# Single-residue variants of a minibinder against flavodoxin

The starting design, a 93-residue minibinder, sat against the loops of flavodoxin using its third and fourth helices and its C-terminal tail. All structures and outcomes here were computed, with no affinity measurements behind them.

Target sequence: MKTAVIYWSGTGNTEAMANAVAEGSGVTAVQVSSFEGDVSEFDALALGCPAMGAEELEDTEFEPFFSGIEGKISGKKIALFGSYDWGDGEWMRLWAERVKSAGAEIVNGEGLIANNTPDDEAIAKCRELGKKLV

Starting design: SEEFFRRLVEFMERNVPLQEEMGKLTGEELAIAKNALERAKALYGKGDYEAPETQAEVKKVLKDYWNTVKAAGAWPSKEALKEFKEIIKHVEQ

Co-folded model of the target and the binder:
């Protein structure tokens, strides 16, 4: 199974999660701004984006990327992850609904979220999530 | 950016007094919101908008204000909520 881990992170919290997911999958995490591939080449995608503002995806780089691939993910296995602080995970629930509506399978149901800096338990969960994508 | 700090301060200068006047924030909740406004004004007046310390402090201001207003159900209107969401849309939680 060919897997990519693609993320956006401003503070580094989601980046730490992305690196752990990539370790579990045996790949290298790629910042969305550096991703030049075609997602149709992958059987599985792990996608990471923190909660922004009032429960949105990051809108200058990540949202354009995700909107651009929504028509190409039908039938893929998708893992979602990201960090948050003052919300309650609403951004992830809305994001998961978009993924399901696009016809993809979310391997962990609701996405993996971590409050603030991911602790050792959150990092371990990210590694296990990555193993599910191989 | 300077525009983000200006918009935040202008928003809170209008809306914290309104939240008090309408009775939507009282007591400790009002004190937290007023403190958050004063911290936002201090950051705006300091002018070091890209400094890591300034960025970290404004996130704490936003967290205090957002959590307090949301817990109290204290947005003065749907328009005020929409405006606040637009101001903070680029801030990573």
């Amino acid at each position: 199974m060919k897997t990519a881990v693609i993320y956006w992170s401003g503070t580094g919290n989601t980046e730490a999660m992305a690196n752990a997911v990539a370790e579990g999958s045996g790949v290298t995490a790629v910042q969305v701004s550096s991703f030049e591939g075609d997602v149709s080449e992958f059987d599985a995608l792990a996608l990471g984006c923190p909660a922004m503002g009032a429960e949105e995806l990051e809108d200058t780089e990540f949202e354009p990327f995700f909107s651009g691939i929504e028509g190409k993910i039908s039938g893929k296995k998708i893992a979602l992850f990201g960090s948050y602080d003052w919300g309650d995970g609403e951004w992830m629930r809305l994001w998961a609904e978009r993924v399901k509506s696009a016809g993809a399978e979310i391997v962990n149901g609701e996405g993996l979220i971590a409050n603030n800096t991911p602790d050792d338990e959150a990092i371990a969960k990210c590694r296990e999530l990555g193993k599910k994508l191989v | 950016s300077e525009e983000f700090f200006r918009r935040l301060v202008e928003f809170m200068e209008r809306n914290v007094p309104l939240q008090e006047e309408m009775g939507k924030l009282t007591g400790e909740e009002l004190a937290i919101a007023k403190n958050a406004l004063e911290r936002a004004k201090a950051l705006y007046g300091k002018g070091d908008y890209e400094a890591p310390e300034t960025q970290a402090e404004v996130k704490k201001v936003l967290k205090d204000y957002w959590n307090t207003v949301k817990a109290a159900g204290a947005w003065p209107s749907k328009e005020a909520l929409k405006e606040f969401k637009e101001i903070i849309k680029h801030v990573e939680q």

On helix 3, binder Lys59, Lys63 and Trp66 gathered around target Trp86, and Lys63 formed a salt bridge with target Asp85. On helix 4, binder Lys85 and Ile88 rested on target Ala54 and Gly53, respectively. In the tail, binder Glu92 hydrogen-bonded to target Gly10 and Thr11, while binder Val91 and Gln93 paired their backbones with those of target Gly53 and Ala51. Every change below was made to the binder.

Variant 1. Changing tryptophan 66 to tyrosine, on helix 3, was predicted to stabilize the complex greatly. Both rings lay against target Ala54 and Trp86, but a hydrogen bond to the backbone of target Gly87 passed from binder Gln93 to binder Asn67. The smaller ring may have let the helix settle more comfortably, though the contacts hardly explained so large a gain. This became the running best.

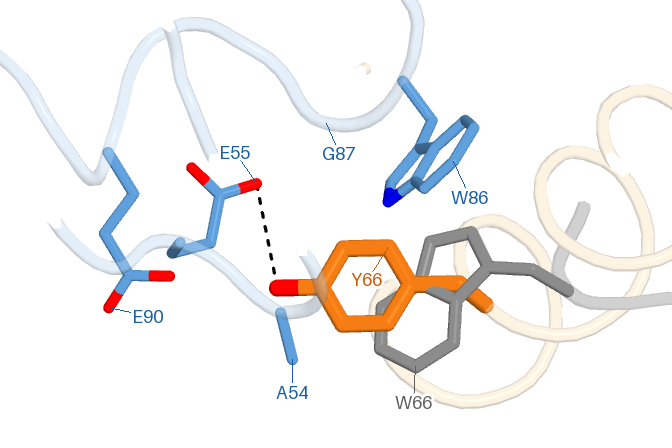
Tryptophan 66 (gray) to tyrosine (orange), with target Ala54, Glu55, Trp86 and Gly87 in blue. Each close-up shows one of several predicted models, with close polar atoms joined by dashes; a bond that most other predictions lack is treated as absent in the text.

Variant 2. Glutamine 93 to arginine, at the tip of the tail, ranked far worse than the running best. Arginine gained a salt bridge with target Glu55, but gave up glutamine's packing against target Tyr84 and Asp85 and its side-chain hydrogen bonds to the backbone of target Gly53 and Asp85. A complementary charge apparently could not replace that fit.

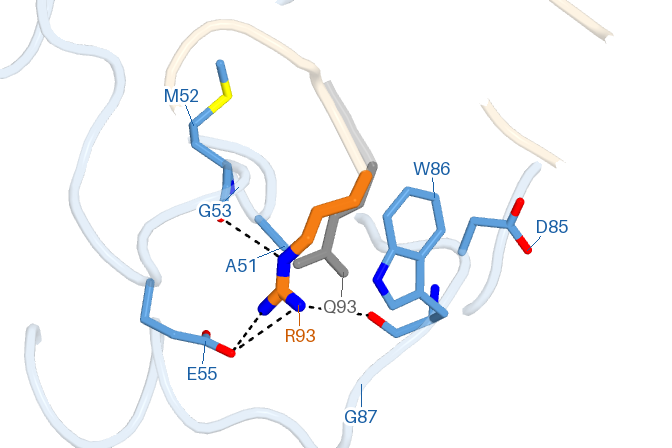
Glutamine 93 to arginine, among target Ala51, Glu55, Asp85 and Trp86.

Variant 3. With tyrosine 66 changed to arginine, the design scored below the running best. Arginine paired with target Glu55 and still touched target Trp86, but left target Ala54. Binder Lys70 also lost its salt bridge to target Glu90. A ring spanning both target loops seemed more useful here than a flexible, charged chain.

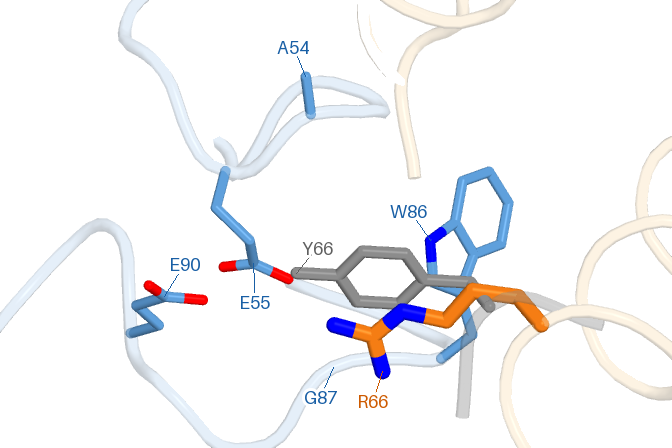
Tyrosine 66 to arginine, beside target Ala54, Glu55, Trp86 and Glu90.

Variant 4. Lysine 89 to histidine, at the end of helix 4, ranked better. A hydrogen bond to target Asp59 replaced lysine's salt bridge, and binder His90 lost its own bond to that aspartate. The shorter, less flexible side chain may have been easier to hold in place. His89 joined Tyr66 in the running best.

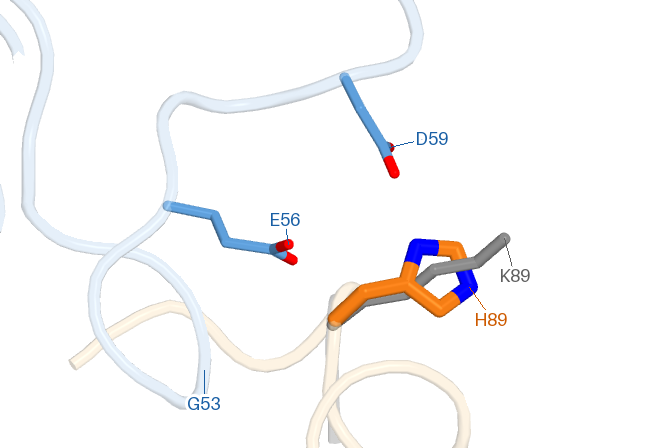
Lysine 89 to histidine, near target Gly53, Glu56 and Asp59.

Variant 5. Tyrosine 66 to arginine, now in the presence of His89, scored far below the running best. In that design the tyrosine lay against target Ala54, Glu55 and Trp86 and hydrogen-bonded to the glutamate. The arginine variant could not be placed reliably on the target, so its contacts were unknown.

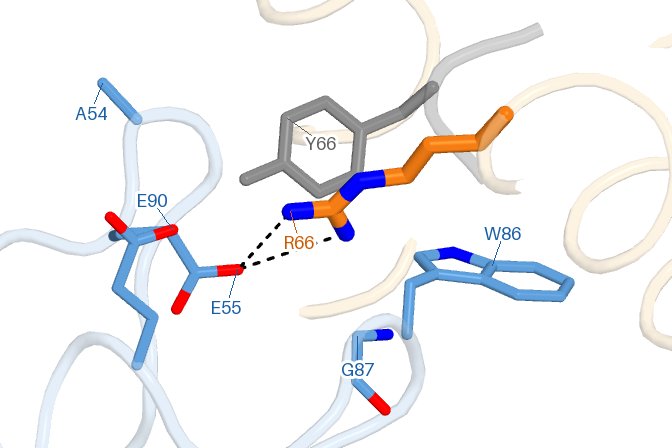
Tyrosine 66 to arginine, with target Ala54, Glu55, Trp86 and Gly87.

Variant 6. The change of glutamine 93 to phenylalanine was predicted to destabilize the complex severely. The ring kept contact with target Tyr84, Asp85 and Trp86, but had no amide with which to bond to the target backbone. Binder Lys59 also came away from target Trp86. Covering polar backbone groups without offering them partners was a likely cost.

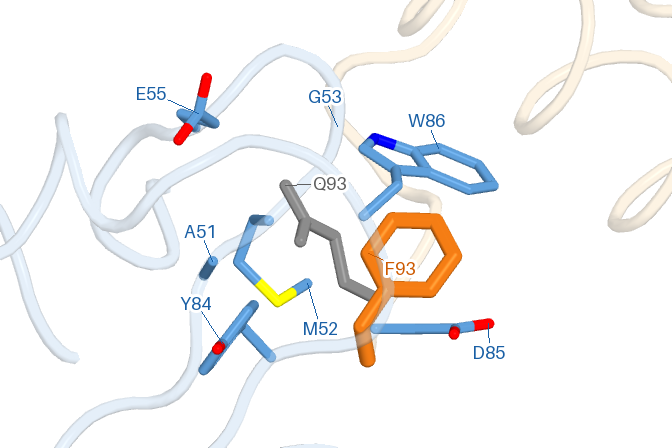
Glutamine 93 to phenylalanine, among target Gly53, Tyr84, Asp85 and Trp86.

Variant 7. Glutamine 93 to methionine ranked far worse. Methionine lay along target Ala51 through Glu55 and against target Trp86, but made no side-chain hydrogen bonds, and binder Glu92 lost its packing against target Trp8 and Gly10. Since methionine is close to glutamine in size, the result pointed to the amide as the important feature.

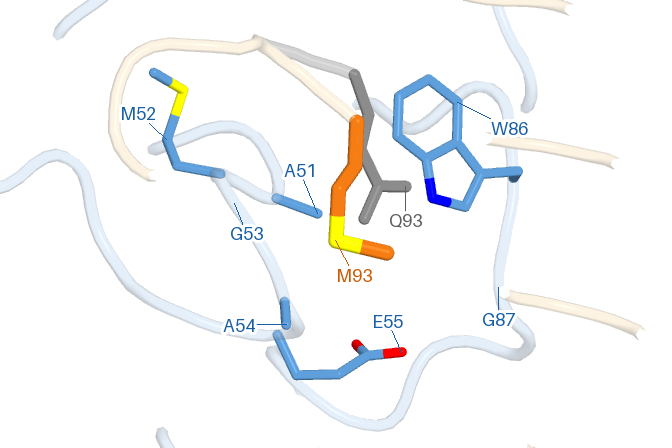
Glutamine 93 to methionine, alongside target Ala51 through Glu55 and Trp86.

Variant 8. On helix 4, lysine 85 to isoleucine scored far below the running best. Lysine had rested on target Ala54, which isoleucine only grazed, and the hydrogen bond from binder Tyr66 to target Glu55 disappeared. The short, branched side chain probably lacked the reach of lysine, and it removed a positive charge beside an acidic loop.

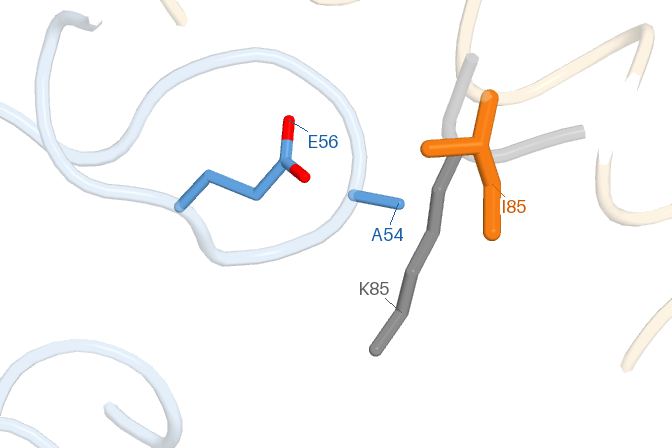
Lysine 85 to isoleucine, near target Ala54 and Glu56.

Variant 9. When phenylalanine 84 was changed to leucine, the design ranked far worse. This helix 4 ring had only brushed target Ala54, and the variant gave no dependable model of the complex. So slight a contact did not explain the loss, although the ring might have supported the binder's own fold.

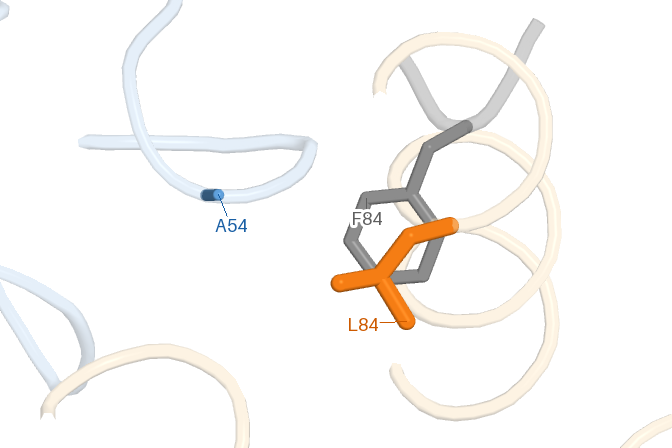
Phenylalanine 84 to leucine, with target Ala54.

Variant 10. Isoleucine 88 to threonine, also on helix 4, scored above the running best. Isoleucine had pressed against target Gly53 and Ala54, whereas threonine scarcely reached them. Around it, binder Phe84, Lys85 and His89 gained packing against target Ala54, Glu56 and Asp59, respectively, which suggested that a smaller residue let the helix sit closer. Thr88 was carried forward with Tyr66 and His89.

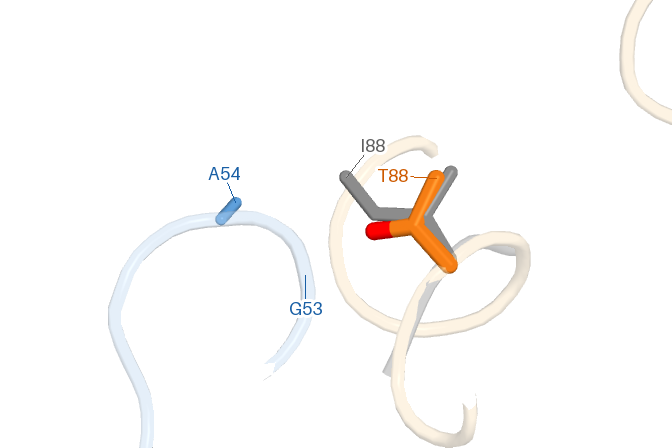
Isoleucine 88 to threonine, opposite target Gly53 and Ala54.

Variant 11. Glutamine 93 to valine was predicted to destabilize the new running best's complex strongly. Valine still touched target Tyr84, Asp85 and Trp86, but the side-chain hydrogen bonds were gone, and its backbone bonded to target Thr11 instead of target Ala51. It appeared too short and nonpolar to tie the loops together as glutamine had.

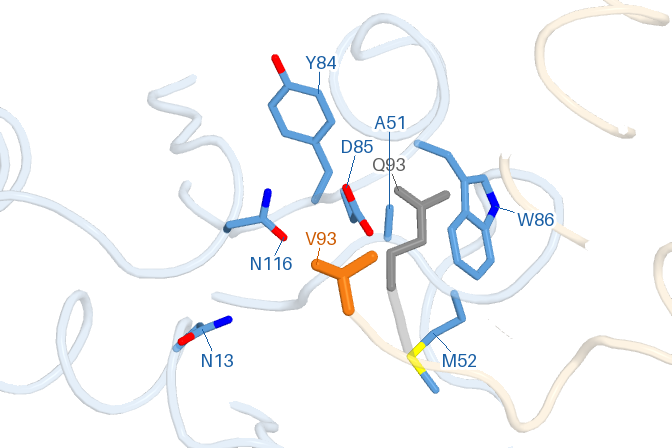
Glutamine 93 to valine, among target Ala51, Tyr84, Asp85 and Trp86.

Variant 12. Changing glutamine 93 to serine left the design ranked far worse. The residue lost all its former partners and hydrogen-bonded to target Thr11, Asn13 and Asn116, while binder Glu92 came off target Trp8. Polarity alone seemed insufficient without the length to span the original site.

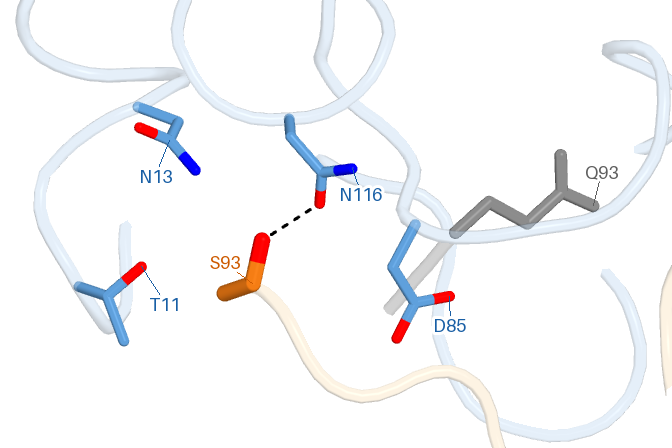
Glutamine 93 to serine, with the old binder laid onto the new pose near target Thr11, Asn13, Asp85 and Asn116.

Variant 13. Lysine 63 to tyrosine, on helix 3, scored far below the running best. Tyrosine stayed against target Trp86 but lost both the packing and the salt bridge with target Asp85. Binder Tyr66 and Asn67 also lost their hydrogen bonds to target Glu55 and Gly87. The charge pair may have helped anchor this helix.

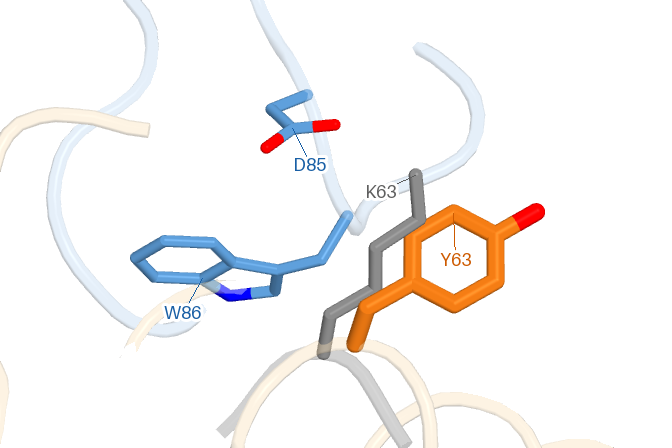
Lysine 63 to tyrosine, beside target Asp85 and Trp86.

Variant 14. Returning tyrosine 66 to tryptophan was predicted to destabilize the complex considerably. Tryptophan covered target Ala54, Glu55 and Trp86, but lacked tyrosine's hydrogen bond to that glutamate and its contact with target Gly87. Together with variant 1, this suggested that the site suited the smaller, hydroxyl-bearing ring.

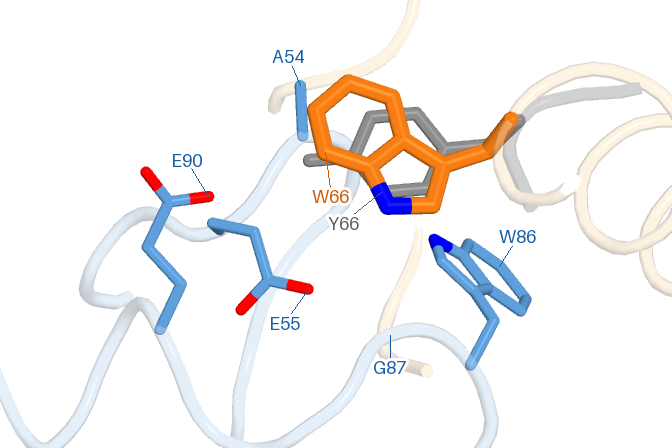
Tyrosine 66 to tryptophan, with target Ala54, Glu55, Trp86 and Gly87.

Variant 15. Glutamine 93 to isoleucine ranked far worse than the running best. The backbone bond to target Ala51 survived, but the side-chain hydrogen bonds and the packing against target Tyr84 and Asp85 did not. New contacts elsewhere, including a salt bridge from binder Lys85 to target Glu56, apparently could not offset the missing amide.

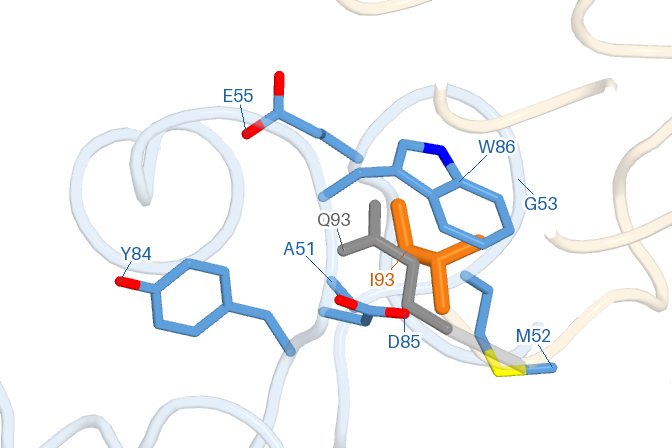
Glutamine 93 to isoleucine, among target Ala51, Met52, Gly53 and Trp86.

Variant 16. With lysine 59 changed to histidine, on helix 3, the design scored about level with the running best. Both side chains leaned on target Trp86, and histidine added a hydrogen bond to target Asp85. That bond may only have balanced the loss of a positive charge near an acidic surface. Lys59 was kept.

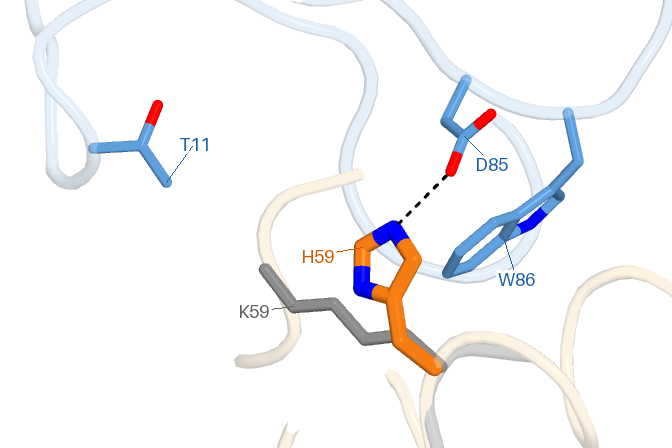
Lysine 59 to histidine, near target Thr11, Asp85 and Trp86.

Variant 17. Lysine 85 to leucine ranked far worse. Lysine had lain across target Ala54 and Glu56, and no trustworthy placement emerged for the variant. Because leucine generally suits helices, this result and variant 8 hinted that lysine's reach or charge was what mattered.

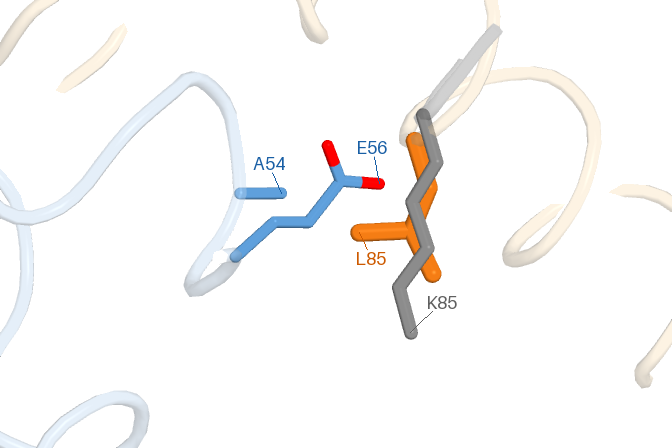
Lysine 85 to leucine, beside target Ala54 and Glu56.

Variant 18. The change of lysine 63 to isoleucine was predicted to destabilize the complex sharply. Like tyrosine, isoleucine kept contact with target Trp86 and lost target Asp85. Binder Lys70 also lost a salt bridge with target Glu55. Both results implied that position 63 needed a charge as well as a surface for packing.

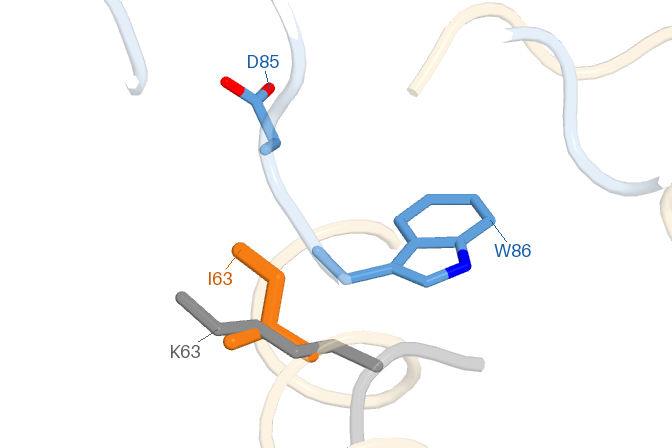
Lysine 63 to isoleucine, with target Asp85 and Trp86.

Variant 19. Threonine 88 to phenylalanine scored far below the running best. Threonine had only skimmed target Gly53 and Ala54, and the variant's position on the target was too uncertain to assign contacts. A bulky ring probably had no room so near the loop, consistent with the earlier preference for threonine over isoleucine.

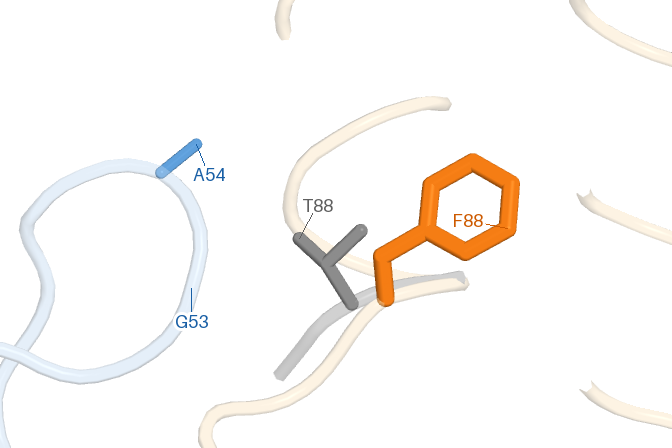
Threonine 88 to phenylalanine, with the variant laid onto the earlier design's pose beside target Gly53 and Ala54.

The best design overall was variant 10, which combined tryptophan 66 to tyrosine, lysine 89 to histidine and isoleucine 88 to threonine. It ranked far better than the start, and its interface was predicted with confidence.

Final design: SEEFFRRLVEFMERNVPLQEEMGKLTGEELAIAKNALERAKALYGKGDYEAPETQAEVKKVLKDYYNTVKAAGAWPSKEALKEFKEITHHVEQ

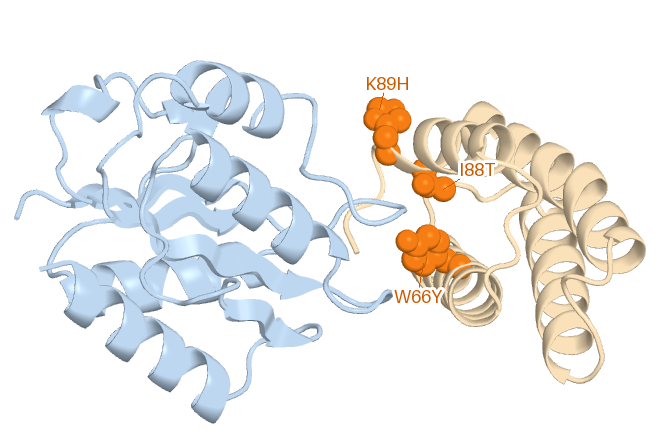
The whole final complex, with the target in pale blue, the binder in pale orange and the side chains that differ from the start as orange spheres.

On helix 3, the predictions favored a binder that surrounded target Trp86 while pairing with the nearby acidic residues. Binder Lys59, Leu62, Lys63 and Tyr66 all touched that tryptophan. Position 66 did best with tyrosine, whose ring spanned two loops and whose hydroxyl could reach target Glu55. Position 63 favored lysine opposite target Asp85, while position 59 accepted lysine or histidine. Binder Lys70, never varied, formed salt bridges with target Glu55, Asp88 and Glu90, though it lay near the like charge of target Arg93.

On helix 4, the predictions favored phenylalanine at 84, a long, positive lysine at 85, a small threonine at 88 and histidine at 89 facing target Asp59. In the tail, they favored glutamine at 93, with its amide bonded to the backbone of target Gly53, Asp85 and Trp86, over every replacement tried. Binder Val91 and Glu92 supplied further hydrogen bonds but were untested. The changes to avoid were bulk at 88, tryptophan or arginine at 66, leucine at 84, hydrophobic or aromatic residues in place of the lysines at 63 and 85, and loss of the amide at 93, even when a new salt bridge came with it.